The target is an Asp23/Gls24 family envelope stress response protein from Actinomycetota, possibly just one domain of it: MSDQLVITEPEGTVCVPAATLARIVVRAAERADGARVRRPRRGVDVEVAGGSATVTLRLAARYGTVLPQLAEEVQGHVASALEQMCGVEVRSVDLAIEELV

We start from this 66-residue minibinder: MSIVEKYLKNGYAVPFKSEKEMEEVLKKLGISPEDFITYEDKDGTILLILLEEELYEKVKKEKESQ

Here is the predicted structure of the unmutated complex.
């Protein structure tokens, strides 16, 4: 269970591996101009419980970026991607901007 | 729209008769868990849904070679 998200529907079961969830989140976050998820993979953590997801992201932001606006964009993109592709409600997207580049 | 339909719209599905058959193909081709999702219906049919067209073509070719 910790290795994948399991989505049960009347017709069958969808399994999304944890690595796939992380990929979805990273791609969504990096759609925000000026945001990079920190590498290696410790820059993203997705916890799913009871149909809700909590996302933790460690970001590098481009120097000169308006950080509150960047954070809102990242949070929005990540929440939208998880809801649309995985059907989970996003409880929170917790960001840490750890580097300016 | 169901979750499966969303993935089929954005991905490429290959059916398998069993999870063991699917895992053998994935291991042989070296396909990473980050590149797919699986769906199992009530009848036991397993759909491997690949997120890249190139990977889908490789899996289709490998399955056809059996």

The site on the target includes an extended stretch from Glu9 to Pro17, a helix bearing Thr20, Arg23 and Arg27, and a helix end around Met85. The binder meets it with its first helix, its second strand and nearby loops. All structures and outcomes here are computed, with no experimental measurement behind them.

## Round 1: Tyr39

We change Tyr39 to Gln in the binder's second strand, and the design comes out behind in the prediction. Tyrosine lies across target Gly12, Thr13 and Val14 and hydrogen-bonds to the backbone of target Glu11. With glutamine, the binder has no reliable placement, suggesting that the broad ring matters.

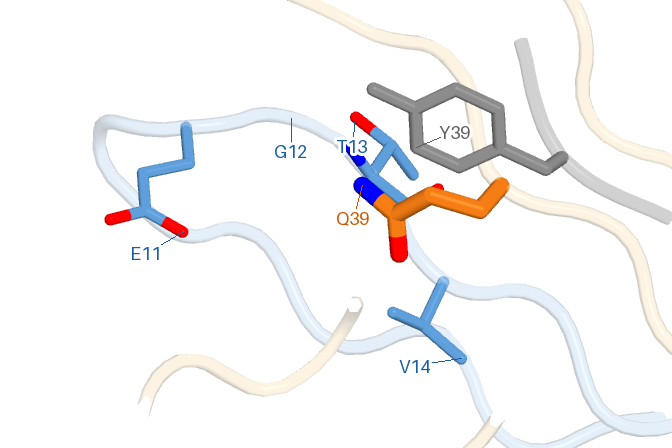
Tyr39 to Gln beside target residues Glu11 to Val14, with the old side chain gray, the new one orange and the target's residues blue. The close-ups each come from a single predicted structure, whose polar contacts are dashed; a bond that most other predictions lack is treated as absent in the text.

## Round 2: Glu40

Next door, Glu40 to Pro falls behind the baseline. Glu40 pairs backbone to backbone with target Thr13, whereas the proline variant finds no convincing pose. Proline lacks an amide hydrogen and restricts the backbone, which probably disrupts the pairing.

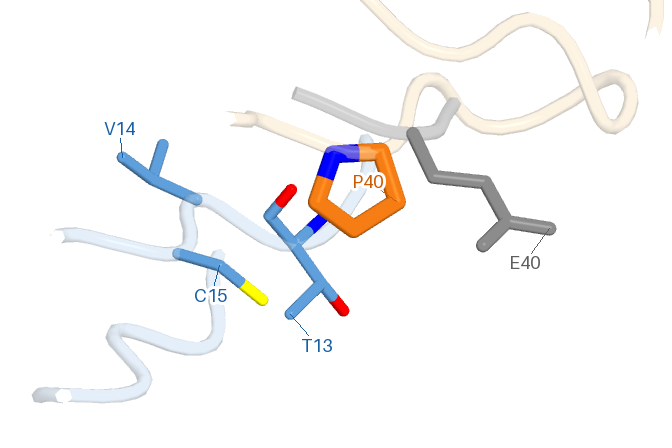
Glu40 to Pro, laid onto the earlier pose, near target Thr13, Val14 and Cys15.

## Round 3: Pro33 and Asp35

Two loop substitutions, Pro33 to Ala and Asp35 to Ala, together come out about level. Position 33 keeps its backbone hydrogen bond to target Thr20. Position 35 loses its salt bridge to target Arg23, and binder Glu34 loses its backbone bond to that arginine. Both appear dispensable here, but the baseline stays.

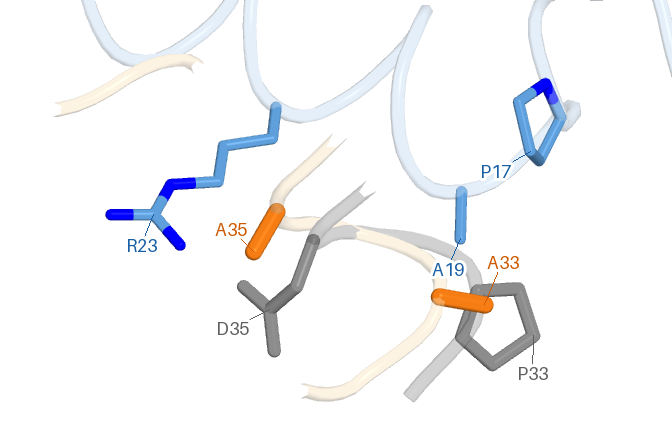
Pro33 to Ala and Asp35 to Ala, with target Pro17, Ala19 and Arg23.

## Round 4: Thr38

With Thr38 to Ala, the prediction puts the design behind. Threonine pairs with target Cys15 through the backbone, and without it the docking becomes uncertain. Alanine could make the same bond, so the cause may be threonine's greater preference for strands.

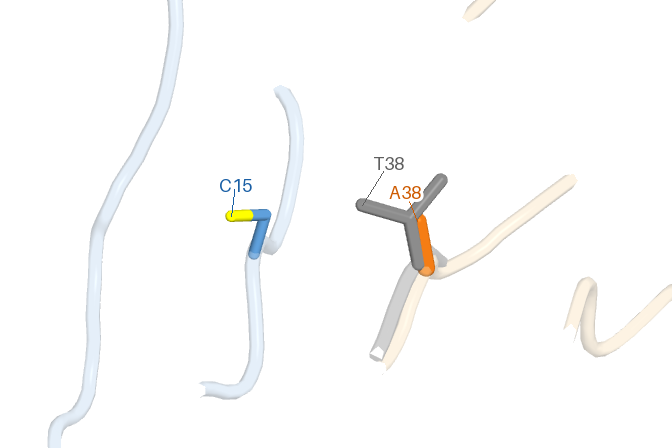
Thr38 to Ala beside target Cys15.

## Round 5: Lys42

Lys42 to Glu also trails the baseline. This loop lysine bonds backbone to backbone with target Glu11, while the variant has no dependable pose. Bringing a negative charge near that glutamate plausibly causes repulsion.

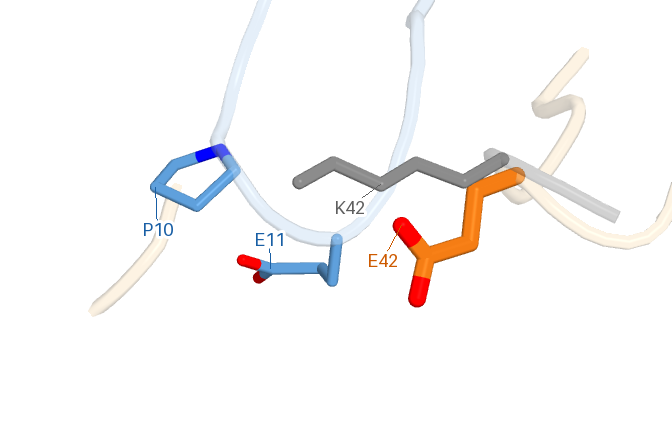
Lys42 to Glu near target Pro10 and Glu11.

## Round 6: Ser2 and Glu40

Combining Ser2 to His with Glu40 to Ser leaves the prediction about even, and neither is kept. Near the binder's start, position 2 loses a faint contact with target Glu9, while binder Met1 gains contact with that residue and binder Ile3 with target Met85. Ser40 preserves the pairing with target Thr13, so that bond does not need glutamate.

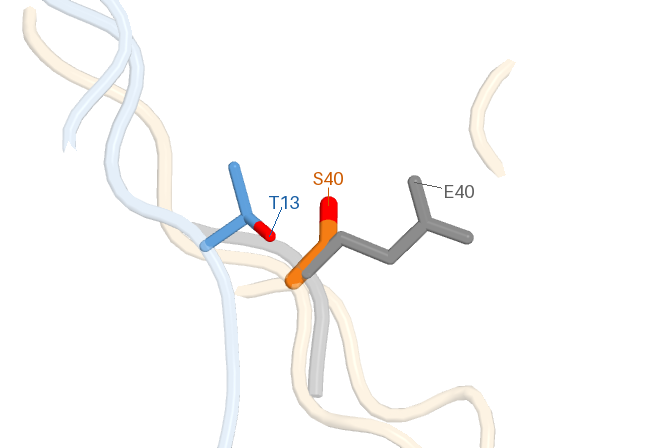
Glu40 to Ser beside target Thr13.

## Round 7: Glu52

Glu52 to Ser comes out behind. The loop glutamate forms salt bridges with target Arg23 and Arg27, and with a short, neutral serine the complex is no longer modelled with confidence. Negative charge seems useful here.

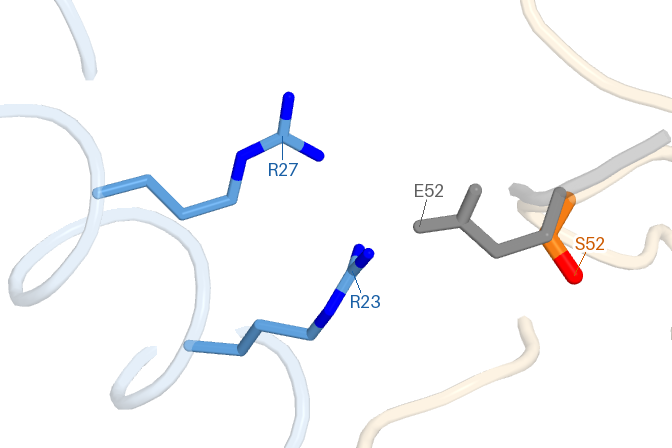
Glu52 to Ser, with target Arg23 and Arg27.

## Round 8: Glu52 again

Glu52 to Asp finishes roughly level, so glutamate stays. The shorter aspartate loses the salt bridges and only grazes target Arg27, and binder Glu34 loses its backbone bond to target Arg23. Set against serine, this suggests that keeping the charge nearby matters more than the precise bridges.

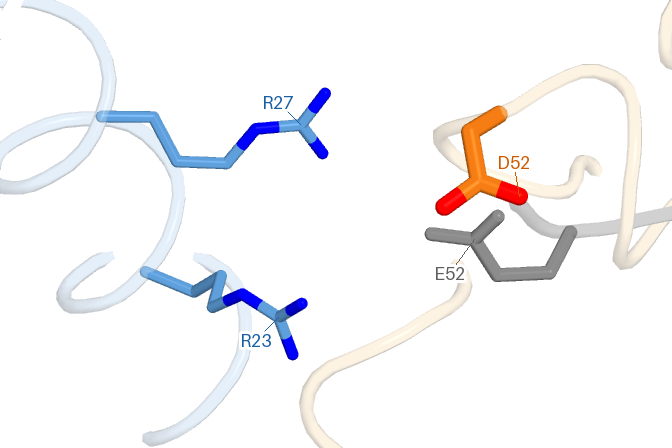
Glu52 to Asp, with target Arg23 and Arg27.

## Round 9: Pro33

Pro33 to Leu makes little difference to the prediction and is set aside. The loop's backbone hydrogen bond to target Thr20 persists, and the larger hydrophobic side chain finds no new partner.

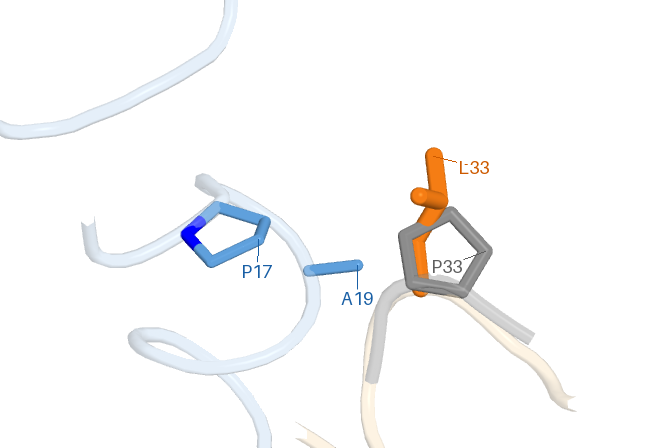
Pro33 to Leu near target Pro17 and Ala19.

## Round 10: Pro33 again

Pro33 to Asp comes out ahead in the prediction and becomes the baseline. It retains the bond to target Thr20 and adds a backbone-to-backbone one. Alanine and leucine did not, so removing proline is not the whole explanation. Aspartate may favor a loop shape that suits the start of the target's helix.

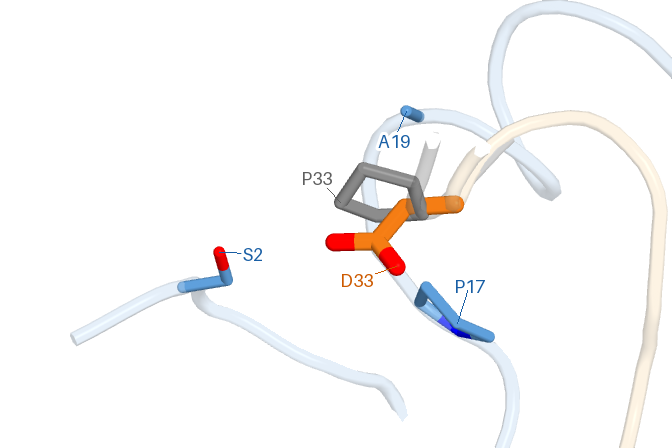
Pro33 to Asp, with target Ser2, Pro17 and Ala19.

## Round 11: Pro15

In the binder's first strand, Pro15 to Leu lands behind the new baseline. Neither residue makes lasting contact with the target, so the contacts offer no explanation. An effect on the binder's own fold is possible.

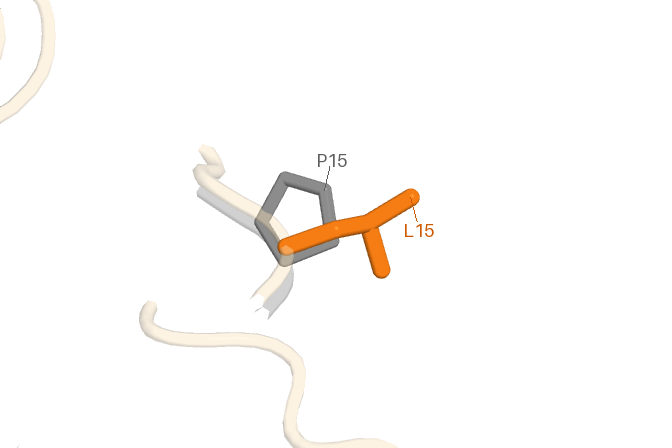
Pro15 to Leu, with the old binder laid onto the new pose and no target residue close enough to draw.

## Round 12: Ile3 and Asp35

Ile3 to Met and Asp35 to Asn put the design far ahead, and both are carried forward. In the first helix, Ile3 rested against target Glu9, while Met3 makes a backbone hydrogen bond to target Glu11. Asn35 replaces the salt bridge to target Arg23 with a hydrogen bond, and its backbone bonds to target Thr20.

Binder Ile37 and Leu51 gain contact with target Ile24 and Arg23 respectively, while binder Tyr7 loses packing against target Met85. Flexible methionine and neutral asparagine may let the binder settle better, but we cannot divide the credit.

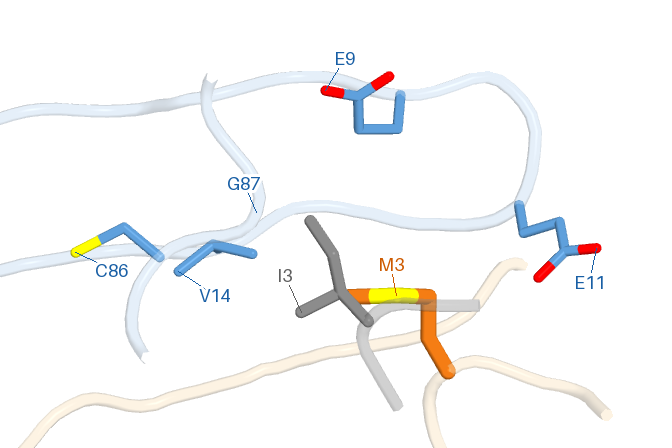
Ile3 to Met, with target Glu9, Glu11, Val14, Cys86 and Gly87.

## Round 13: Glu40 and Leu51

Glu40 to Phe with Leu51 to His comes out far behind. Phe40 still pairs with target Thr13 and adds contact with target Cys15. But where the loop leucine nestled against target Thr20, Arg23 and Ile24, histidine only brushes the first two. Binder Asp33 and Asn35 lose backbone bonding to target Thr20, and binder Met3 shifts toward target Glu9 and Cys86. A poor fit for the polar ring at 51 is plausible, though either substitution could be responsible.

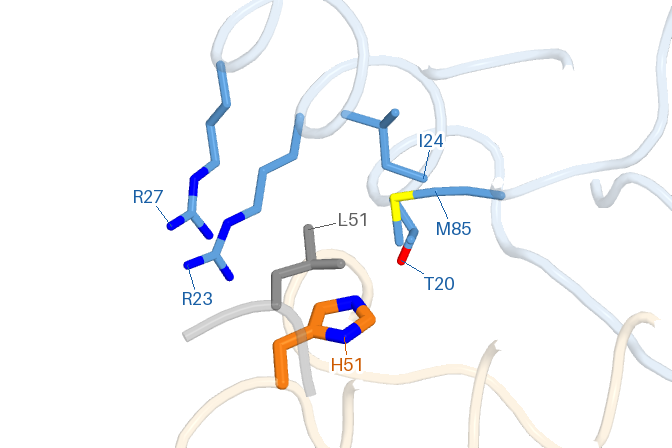
Leu51 to His, with target Thr20, Arg23, Ile24, Arg27 and Met85.

## Round 14: Phe36

For Phe36 to Tyr, the prediction is essentially unchanged, and phenylalanine stays. This strand position keeps its backbone bond to target Thr20 but loses ring contact with target Pro17. The added hydroxyl brings no evident benefit.

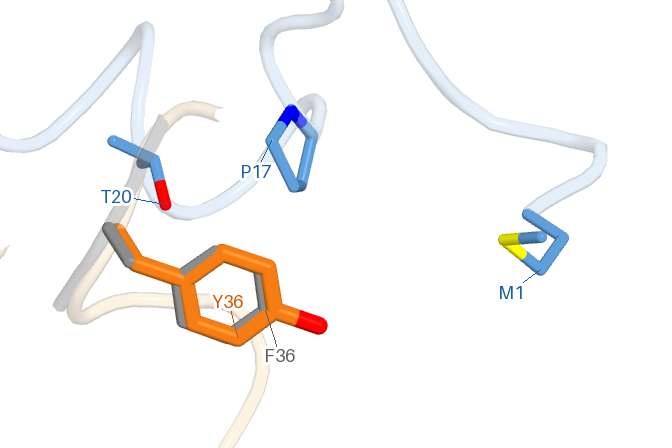
Phe36 to Tyr, with target Met1, Pro17 and Thr20.

## Round 15: Val4

Val4 to Ala moves ahead in the prediction and joins the baseline. Valine had no stable target contact, and alanine only skims target Glu9. Around it, binder Ser2 gains contact with target Glu11, and binder Met3 moves its backbone bond from target Glu11 to Glu9, also resting against the latter. Binder Ile37 and Leu51 give up their contacts with target Ile24 and Arg23. The benefit looks indirect: alanine is smaller and favors helices, which may help the first helix settle.

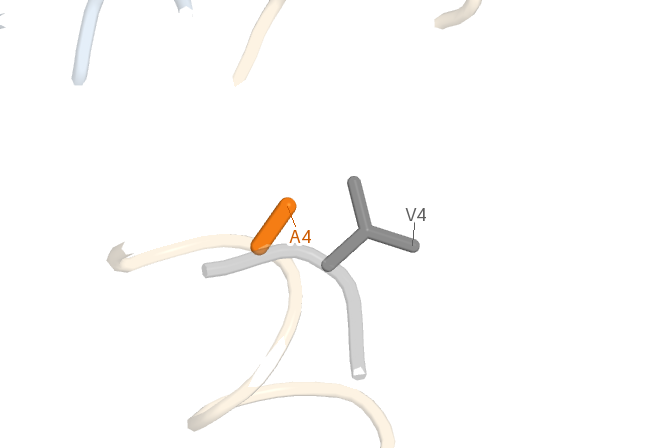
Val4 to Ala, with no target residue close enough to draw.

## Round 16: Glu34 and Leu51

Glu34 to Phe and Leu51 to Tyr, both in loops, leave the design far behind. In the baseline, Glu34 touches target Ala19 and bonds through its backbone to target Arg23, while Leu51 sits against target Thr20. The variant cannot be placed reliably. The rings may crowd this helix face, but their effects are not separated.

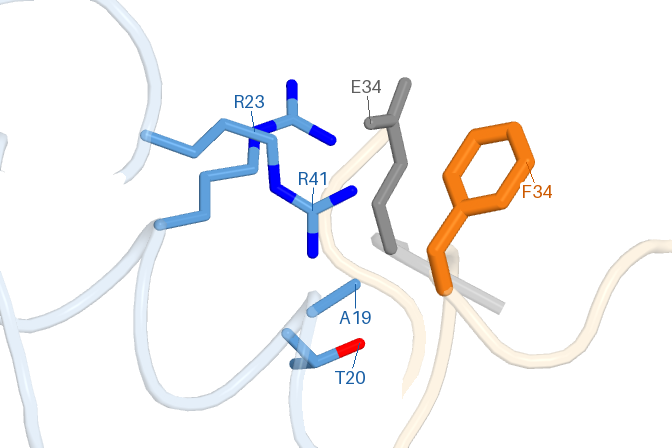
Glu34 to Phe, with target Ala19, Thr20, Arg23 and Arg41.

## Round 17: Leu51

On its own, Leu51 to Ile comes out behind. The side chain trades target Thr20 for target Arg23 and Met85. Binder Ser2, Met3 and Glu34 lose contacts with target Glu11, Cys86 and Arg23 respectively. Since isoleucine is similarly hydrophobic and the same size, leucine's shape seems to matter.

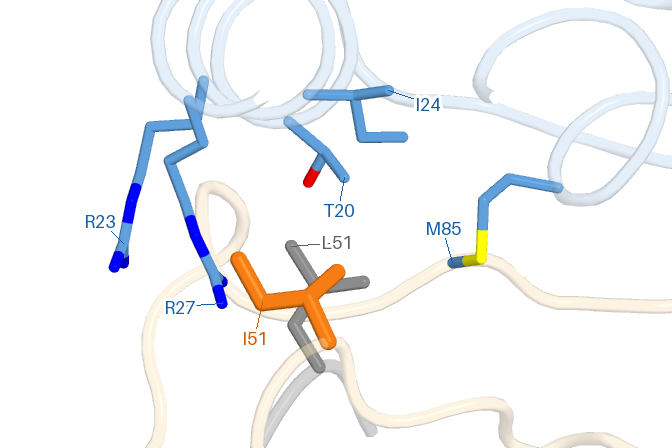
Leu51 to Ile, with target Thr20, Arg23, Ile24, Arg27 and Met85.

## What the target wants

The best design carries Ile3 to Met, Val4 to Ala, Pro33 to Asp and Asp35 to Asn. It comes out far ahead of the start, with a confidently predicted interface: MSMAEKYLKNGYAVPFKSEKEMEEVLKKLGISDENFITYEDKDGTILLILLEEELYEKVKKEKESQ

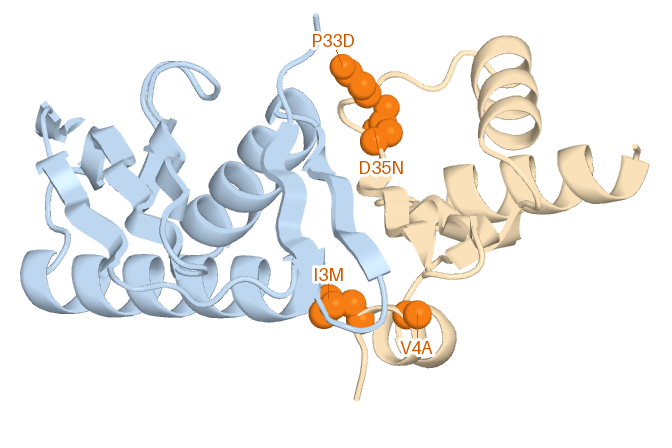
The final complex, with the target pale blue, the binder pale orange and the side chains that differ from the start as orange spheres.

The predictions favor a binder whose backbone at 38, 40 and 42 pairs with target Cys15, Thr13 and Glu11. They prefer strand-forming threonine at 38, a broad tyrosine at 39 and lysine over glutamate at 42. Against the target's Thr20 helix, they favor aspartate at 33, leucine at 51 and an acid at 52 near the arginines. Asparagine at 35 and methionine at 3 are supported as a pair, with small alanine at 4. Binder Tyr7 and Ile37 supply hydrophobic contact with target Met85, though neither was varied.

The predictions argue against proline at 40, leucine at 15, serine at 52 and isoleucine at 51. Rings at 51 also look risky, although they were only tried alongside other substitutions.